Edits to a minibinder for a Streptomyces SCP domain-containing protein

The target is an SCP domain-containing protein from Streptomyces: MTADSKLAQLAEDFSEDMSLRQFFDHINPDGDSPWERAESAGILDLGGENIARGQSDAQSVMDSWMNSSGHRANILNCSFKRLGVGAHFGDGGPWWTQDFGY

The starting minibinder is: RKLRKAEKDPDARTDNEGEETDDHEFDPVLMRAIERAFEMFVVGFANWRRTGDPAFFRMFERGVEIFAEVRRAFRAEYQRALAEERRREARQ

Here is the predicted structure of the unmutated complex.
């Protein structure tokens, strides 16, 4: 698995958007799915996404995701070869996004 | 292949209001390791974007390498736990 700066930028931008427009969903208020957001950024192989809101640090976020079976499945999926993560410390946050690519 | 609207990652949007937990206990050493790796990744990328300092870019990259190593250990631990549970049930 390798770090991907485009996926990290995508994740950080989404975390910021959730804060600016005050929503918490994989689908943004414009109806865009994570894959549609990724395609708009030139990423054609997004494989999965985890989001979180309110955890104050990265350790708390990862603990929550690892204790949730759906989020844990993304983290442990070895078909994902690329990873990007972003956070935004704005109103209603912090906001966290983890994006996986093949 | 695109994620459909109906195929949302379950419960991601409720992590901070009503934490969904299961009763599965992970090795605390592995839990701390993967949490630390994730922190390195997040901190490294954010500070690299802000400062351009290549030390933070290396931290970002190293965090992902450790994450991948610990992920493999997690999968092995989980598979062993499942196998042990099945053996216990079979001994009845």
């Amino acid at each position: 698995m390798t770090a991907d700066s485009k996926l990290a930028q995508l994740a950080e931008d989404f975390s910021e958007d959730m804060s600016l427009r005050q929503f918490f969903d994989h689908i943004n208020p414009d109806g865009d799915s994570p894959w549609e957001r990724a395609e708009s950024a030139g990423i054609l192989d997004l494989g999965g996404e985890n989001i979180a809101r309110g955890q104050s640090d990265a350790q708390s976020v990862m603990d929550s995701w690892m204790n949730s079976s759906g989020h844990r499945a993304n983290i442990l999926n070895c078909s994902f070869k690329r990873l990007g993560v972003g956070a935004h410390f704005g109103d209603g946050g912090p906001w966290w996004t983890q994006d996986f690519g093949y | 292949r695109k994620l459909r609207k109906a195929e949302k990652d379950p419960d991601a949007r409720t992590d901070n209001e009503g934490e969904e937990t299961d009763d599965h206990e992970f090795d605390p050493v592995l839990m701390r390791a993967i949490e630390r790796a994730f922190e390195m990744f997040v901190v490294g990328f954010a500070n690299w974007r802000r400062t351009g300092d290549p030390a933070f870019f290396r931290m970002f990259e190293r965090g992902v390498e450790i994450f991948a190593e610990v992920r493999r250990a997690f999968r092995a631990e989980y598979q062993r736990a499942l196998a042990e549970e099945r053996r216990r049930e079979a001994r009845q």

All structures and binding outcomes here are computed predictions, not measurements.

Problem: What does Arg13Tyr/Val64Phe do to the starting binder?

Solution: Predicted affinity is about the same. In the binder's loop, Arg13 grazes target Phe24, whereas Tyr13 rests against target His26. On helix 2, Phe64 meets the same target residues as valine: Met1, Thr2, Ala3 and Leu83. The pose shifts without benefit, so the start remains the working design.

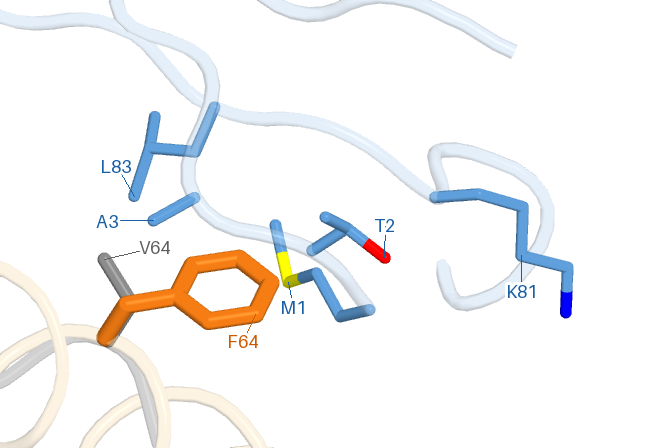
Val64Phe near target Met1, Thr2, Ala3 and Leu83, with the old side chain gray, the new one orange and target residues blue. Dashes in these pictures mark polar contacts in a single prediction; the description keeps to bonds found in a majority of the models.

Problem: How does Phe38Ile/Phe45Leu, on helix 1, fare?

Solution: Computed binding holds level. Ile38 keeps target Met62 and Val85 but gives up Ala58, Val61 and Trp65, while Leu45 keeps target Ala8 and loses Ser5. The binder shifts and gains packing elsewhere, including its Ile34 against target Met62, which may offset the missing rings. Neither edit is kept.

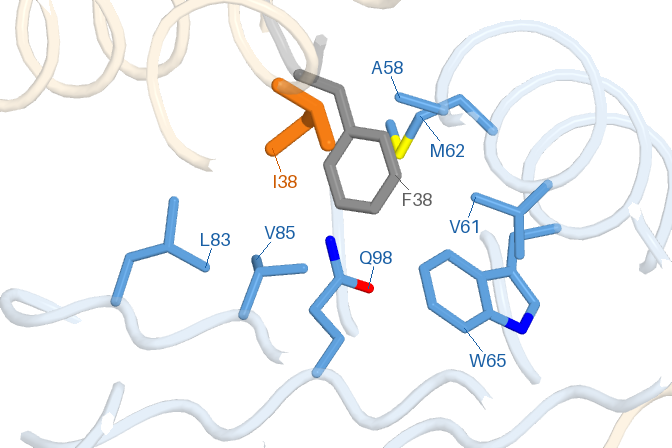
Phe38Ile among target Ala58, Val61, Met62, Trp65 and Val85.

Problem: What follows from Asp11Glu/Ala12Arg in the loop?

Solution: The predicted effect is neutral. The original residues only brush the target. In a shifted pose, Glu11 hydrogen-bonds to target Tyr102 and Arg12 lies against target Trp35. The contacts do not explain why these additions bring no gain, and the working design stands.

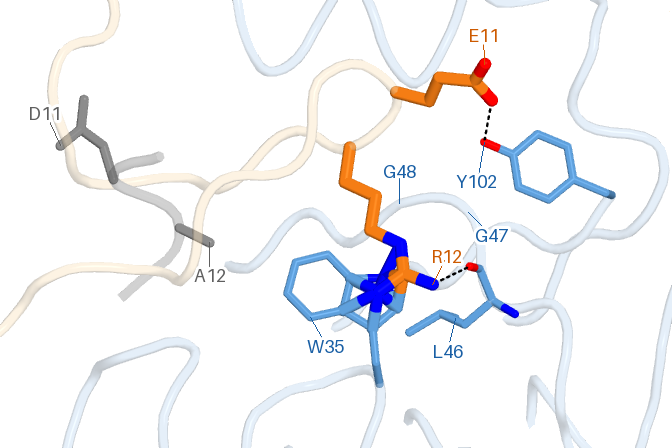
Asp11Glu/Ala12Arg near target Trp35 and Tyr102, with the old binder laid onto the new pose.

Problem: What happens with Asp15Pro/Phe41Ile?

Solution: Predicted affinity is much higher. On helix 1, Phe41 lies across target Leu83, Gly84 and Val85, while Ile41 touches only Val85. In the loop, Pro15 loses the aspartate's faint contact with target Gln55. The pose shifts, bringing binder Ile34 onto target Met62 and binder Phe57 onto target Ser5. A smaller residue at 41 may let the helix seat better, and proline may stiffen the loop, but their contributions cannot be separated. Both edits enter the working design.

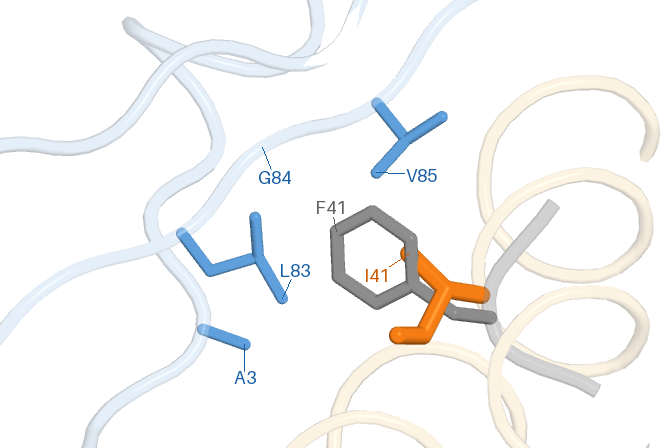
Phe41Ile beside target Ala3, Leu83, Gly84 and Val85.

Problem: How does Leu3Val/Ile41Tyr compare with the working design?

Solution: It underperforms by a wide margin in silico. Val3 loses the leucine's contact with target Trp35. Tyr41 hydrogen-bonds to the backbone of target Leu83 and Val85, but the binder moves, parting its Ile34 from target Met62 and its Val42 from target Trp96. A ring at 41 may hinder seating of the helix, though the loop edit could also be responsible. The variant is dropped.

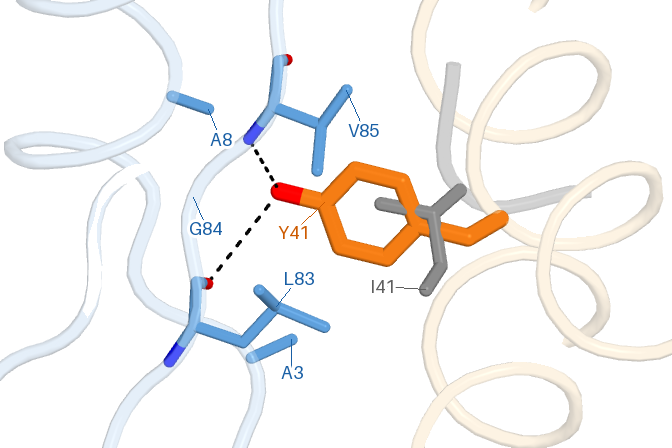
Ile41Tyr beside target Leu83, Gly84 and Val85.

Problem: What is the effect of Glu7Lys/Glu17Asp?

Solution: Computed binding hardly moves, although the pose does. Binder position 7 has no lasting target contact with either charge, and shortening Glu17 removes only a glancing touch on target His71. Neither edit is adopted here.

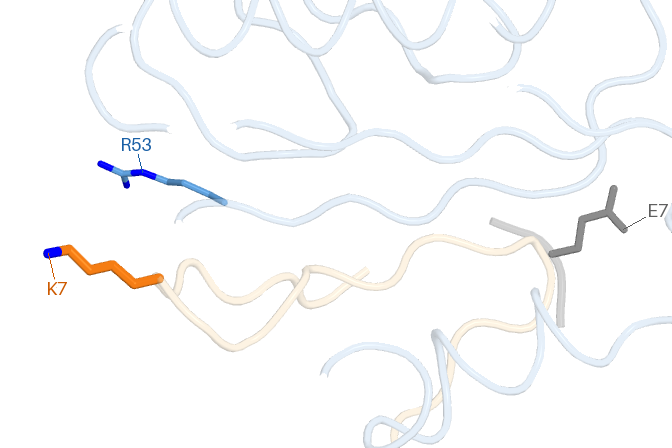
Glu7Lys and target Arg53, with the old binder laid onto the new pose.

Problem: Does Asp22Thr/Phe67Tyr change predicted binding?

Solution: Predicted affinity stays much as it was. Thr22 gives up the loop's salt bridge to target Arg72. On helix 2, Tyr67 keeps target Leu83 and trades Met62 and Ile75 for Met1 and a hydrogen bond to Gln98. Gains and losses may cancel in the shifted pose, and the working design is unchanged.

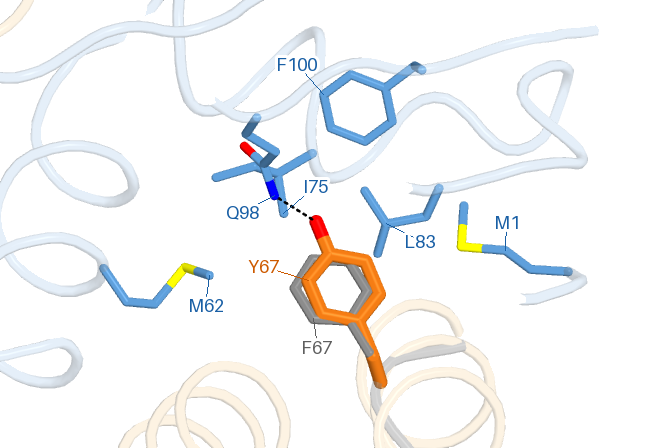
Phe67Tyr among target Met1, Met62, Ile75, Leu83 and Gln98.

Problem: What comes of Glu7Lys/Asp22Ile?

Solution: The pair is predicted to improve binding. Lys7 stays clear of the target, while position 22 exchanges its salt bridge with target Arg72 for a hydrogen bond from its own backbone to that residue. As the pose shifts, binder Tyr78 replaces binder Phe74 against target Leu76. The earlier neutral variant with Lys7 hints that Ile22 matters more, but neither edit is tested alone. Both are carried forward.

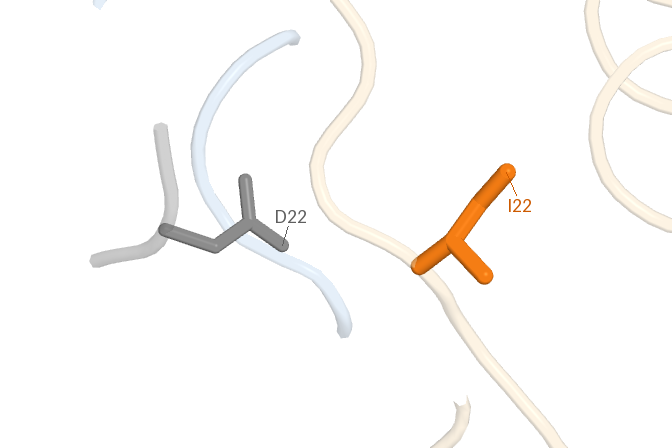
Asp22Ile, with the old binder laid onto the new pose and no target residue near enough to draw.

Problem: How does the binder respond to Arg13Ile/Phe38Leu?

Solution: Computed binding goes up. Like the arginine in the working design, Ile13 sits against target His26 and Trp35 and uses its backbone to bond with target Glu49 and Asn74. Leu38 retains target Ala58, Met62, Trp65 and Val85 while releasing Val61 and Trp96. The contacts offer no clear cause, though a beta-branched isoleucine may favor the extended backbone that such pairing needs. Both edits join the working design.

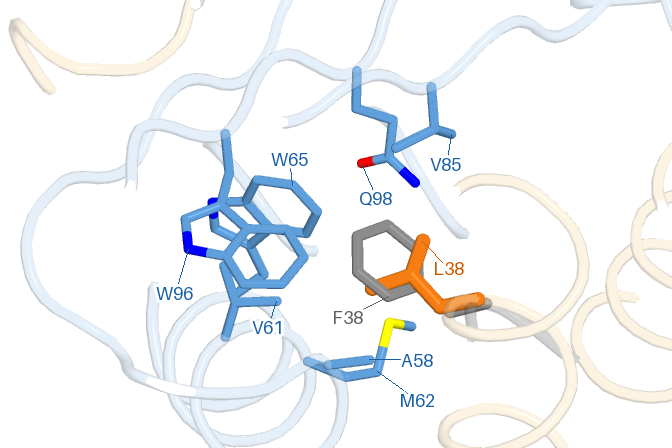
Phe38Leu among target Ala58, Val61, Met62, Trp65, Val85 and Trp96.

Problem: What does Phe26Ile/Val42Ala do?

Solution: The predicted effect is negative. In the loop, Phe26 spans target Met66 and Arg72, but Ile26 reaches only Met66, and binder Ile22 and Tyr78 also lose hold of target Arg72. On helix 1, Ala42 only skims target Val85, where valine sat snugly. Either loss of nonpolar bulk could account for the decline, and both edits are set aside.

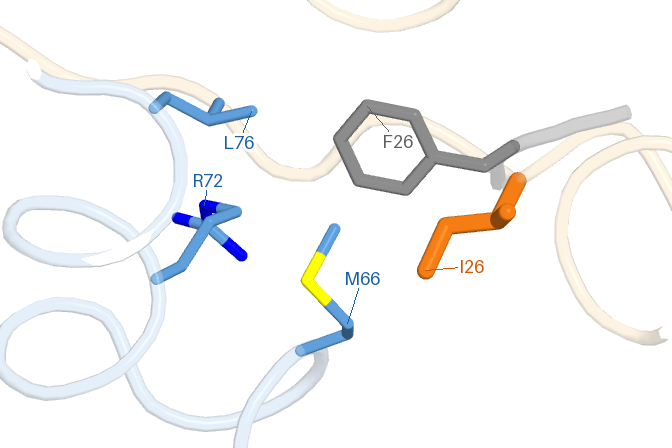
Phe26Ile near target Met66, Arg72 and Leu76.

Problem: How does Arg49Lys/Val64Trp perform?

Solution: It underperforms in silico. Lys49 keeps the salt bridge to target Glu12 and hydrogen-bonds to Gln9, but lacks arginine's bridge to target Asp13. Trp64 adds target Arg82 to the valine's contacts, while nearby binder Phe60 loses target Asp4 and Ser5. Arginine's broad charged tip may suit the adjacent acids better, or tryptophan may crowd its site. The working design stays.

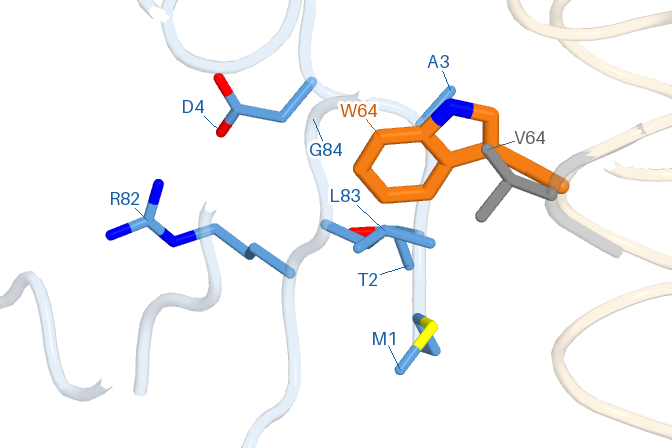
Val64Trp beside target Met1, Thr2, Ala3, Arg82 and Leu83.

Problem: What results from Ile22Tyr/Arg71Leu?

Solution: Predicted affinity is lower. Arg71, on helix 2, hydrogen-bonds to the backbone of target Asn77 and Phe80. Leu71 lies against target Ile75 and Leu76, but its side chain cannot donate such bonds. Tyr22 also loses the backbone hydrogen bond to target Arg72. The missing polar links plausibly explain the drop, and neither edit is retained.

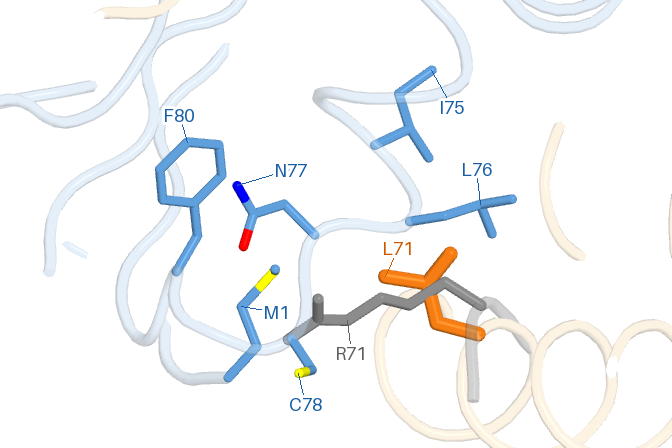
Arg71Leu near target Ile75, Leu76, Asn77, Cys78 and Phe80.

Problem: Where does Glu35Gln/Ala46Lys leave the design?

Solution: Computed binding is essentially unchanged. Gln35 replaces a like-charge encounter with target Asp63 with a hydrogen bond. Lys46 forms a salt bridge to target Glu12, which alanine scarcely reached, and bonds to the backbone of target Ala87. Both look chemically favorable, so the contacts leave the outcome unexplained. The edits are not kept.

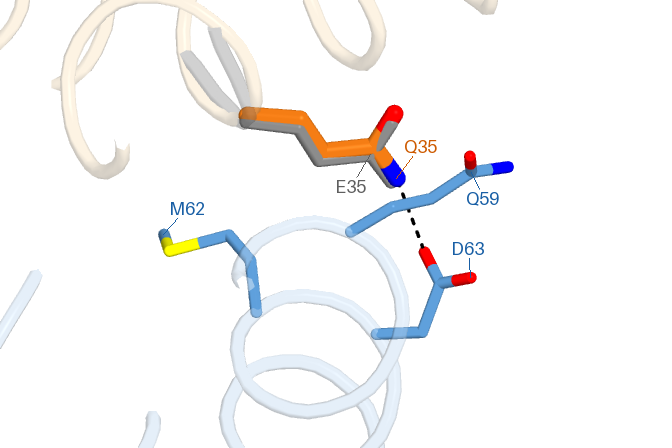
Glu35Gln beside target Gln59, Met62 and Asp63.

Problem: What about Asn16Thr/Phe45His?

Solution: This variant matches the working design in silico. His45 preserves the ring's contacts with target Ser5, Ala8 and Gln9 and adds hydrogen bonds to Ser5 and Glu12. Thr16, however, loses the asparagine's packing against target Ala73 and its hydrogen bond to Asn77. One edit may offset the other, and neither goes forward.

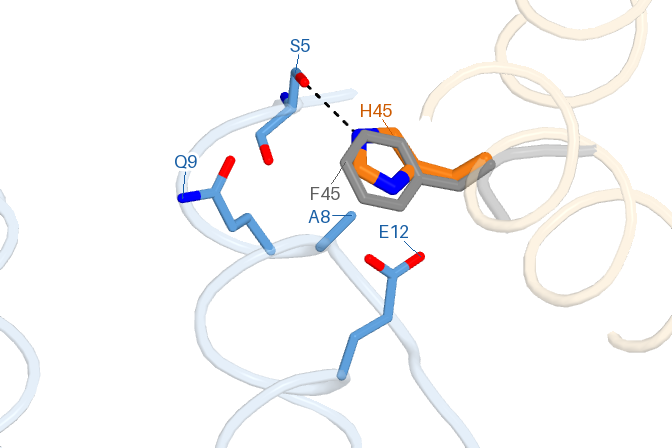
Phe45His against target Ser5, Ala8, Gln9 and Glu12.

Problem: How does Asp11Asn/Ile41Met fare?

Solution: Predicted affinity is similar. Asn11 reproduces the aspartate's contact with target Phe24 and its backbone hydrogen bonds to target His26, Ile51 and His71. Met41 reaches target Leu83 as well as Val85, suggesting that this site accepts a flexible aliphatic chain. The working design keeps Asp11 and Ile41.

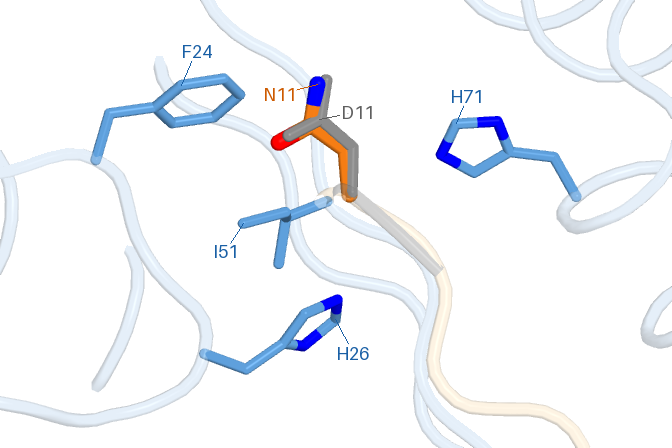
Asp11Asn among target Phe24, His26, Ile51 and His71.

Problem: What is the outcome of Glu35Trp/Glu61Ile?

Solution: There is little predicted effect. Trp35 removes the negative charge near target Asp63, keeps target Gln59 and Met62, and adds Ala58. On helix 2, Ile61 has less contact with target Ala3 than glutamate did. Relieving the repulsion at 35 again brings no net gain, which suggests it costs little. The variant is not adopted.

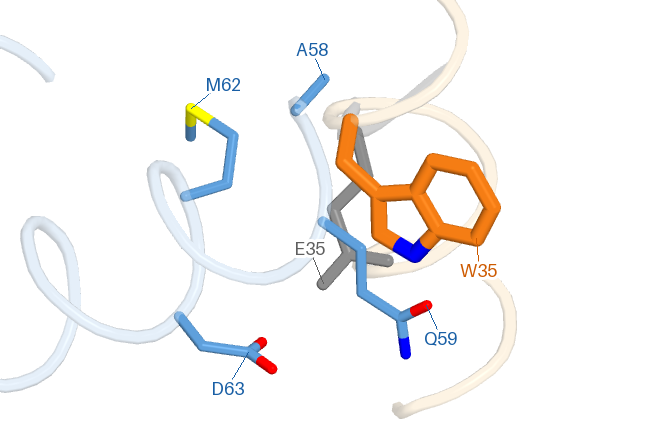
Glu35Trp beside target Ala58, Gln59, Met62 and Asp63.

Problem: What happens with Asp11Glu/Tyr78Ala?

Solution: Computed binding goes down. Glu11 keeps its backbone bond to target His26 but loses target Phe24, Ile51 and His71. Ala78 leaves target Arg72 and Leu76, which the tyrosine covered. Glu11 was tolerated in an earlier variant, when that position had little contact to lose, so any cost probably depends on how the loop sits. Removing the ring may matter as much, and both edits are discarded.

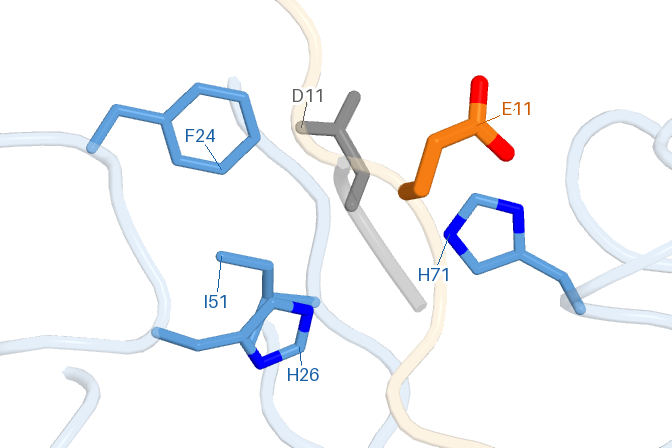
Asp11Glu among target Phe24, His26, Ile51 and His71.

Problem: What does Phe60Tyr/Phe67Val, on helix 2, do?

Solution: The pair is predicted to impair binding. Tyr60 gains a hydrogen bond to the backbone of target Asp4 and loses Ser5. Val67 keeps only target Leu83, whereas phenylalanine also reached Met1, Met62 and Ile75. Underfilling this hydrophobic patch seems the likelier cause, though the edits are not separated. Neither is kept.

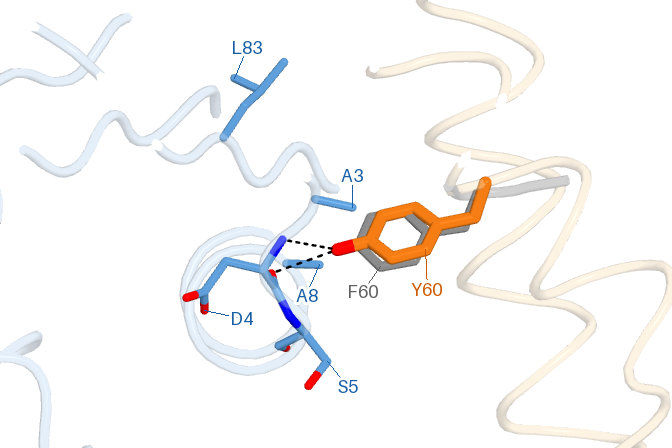
Phe60Tyr near target Ala3, Asp4, Ser5 and Ala8.

The best design overall carries Glu7Lys/Arg13Ile/Asp15Pro/Asp22Ile/Phe38Leu/Phe41Ile, and its predicted affinity is far higher than that of the start: RKLRKAKKDPDAITPNEGEETIDHEFDPVLMRAIERALEMIVVGFANWRRTGDPAFFRMFERGVEIFAEVRRAFRAEYQRALAEERRREARQ

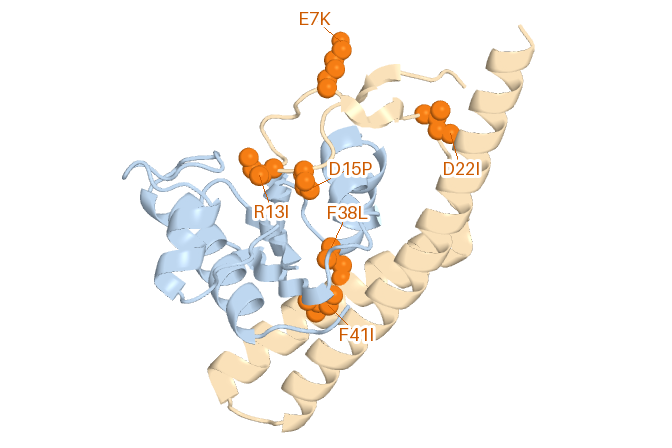
The final complex, with the target pale blue, the binder pale orange and side chains that differ from the start as orange spheres.

What does this target want from a binder? Because the edits come in pairs, preferences at single positions are inferences. On helix 1, the predictions favor medium-sized aliphatic side chains: Leu38 against target Met62, Trp65 and Val85, with isoleucine or methionine at 41 and valine at 42 over target Val85. Binder Arg49 suits target Glu12 and Asp13, while binder positions 35 and 45 tolerate varied chemistry.

On helix 2, they favor an aromatic ring at 67 near target Met1 and Leu83, arginine at 71 for the backbone of target Asn77 and Phe80, and tyrosine at 78 over target Arg72 and Leu76. In the binder's loop, they favor aspartate or asparagine at 11 and isoleucine at 13, both pairing with the target backbone, along with Pro15, Ile22 and Phe26.

The predictions argue against an aromatic ring at binder position 41 and against shrinking residues 3, 26, 42, 67 or 78. Binder Tyr22, Lys49, Tyr60, Trp64 and Leu71 also warrant caution, as does Glu11 once the loop is seated. Extra hydrogen bonds or salt bridges do not reliably raise computed binding.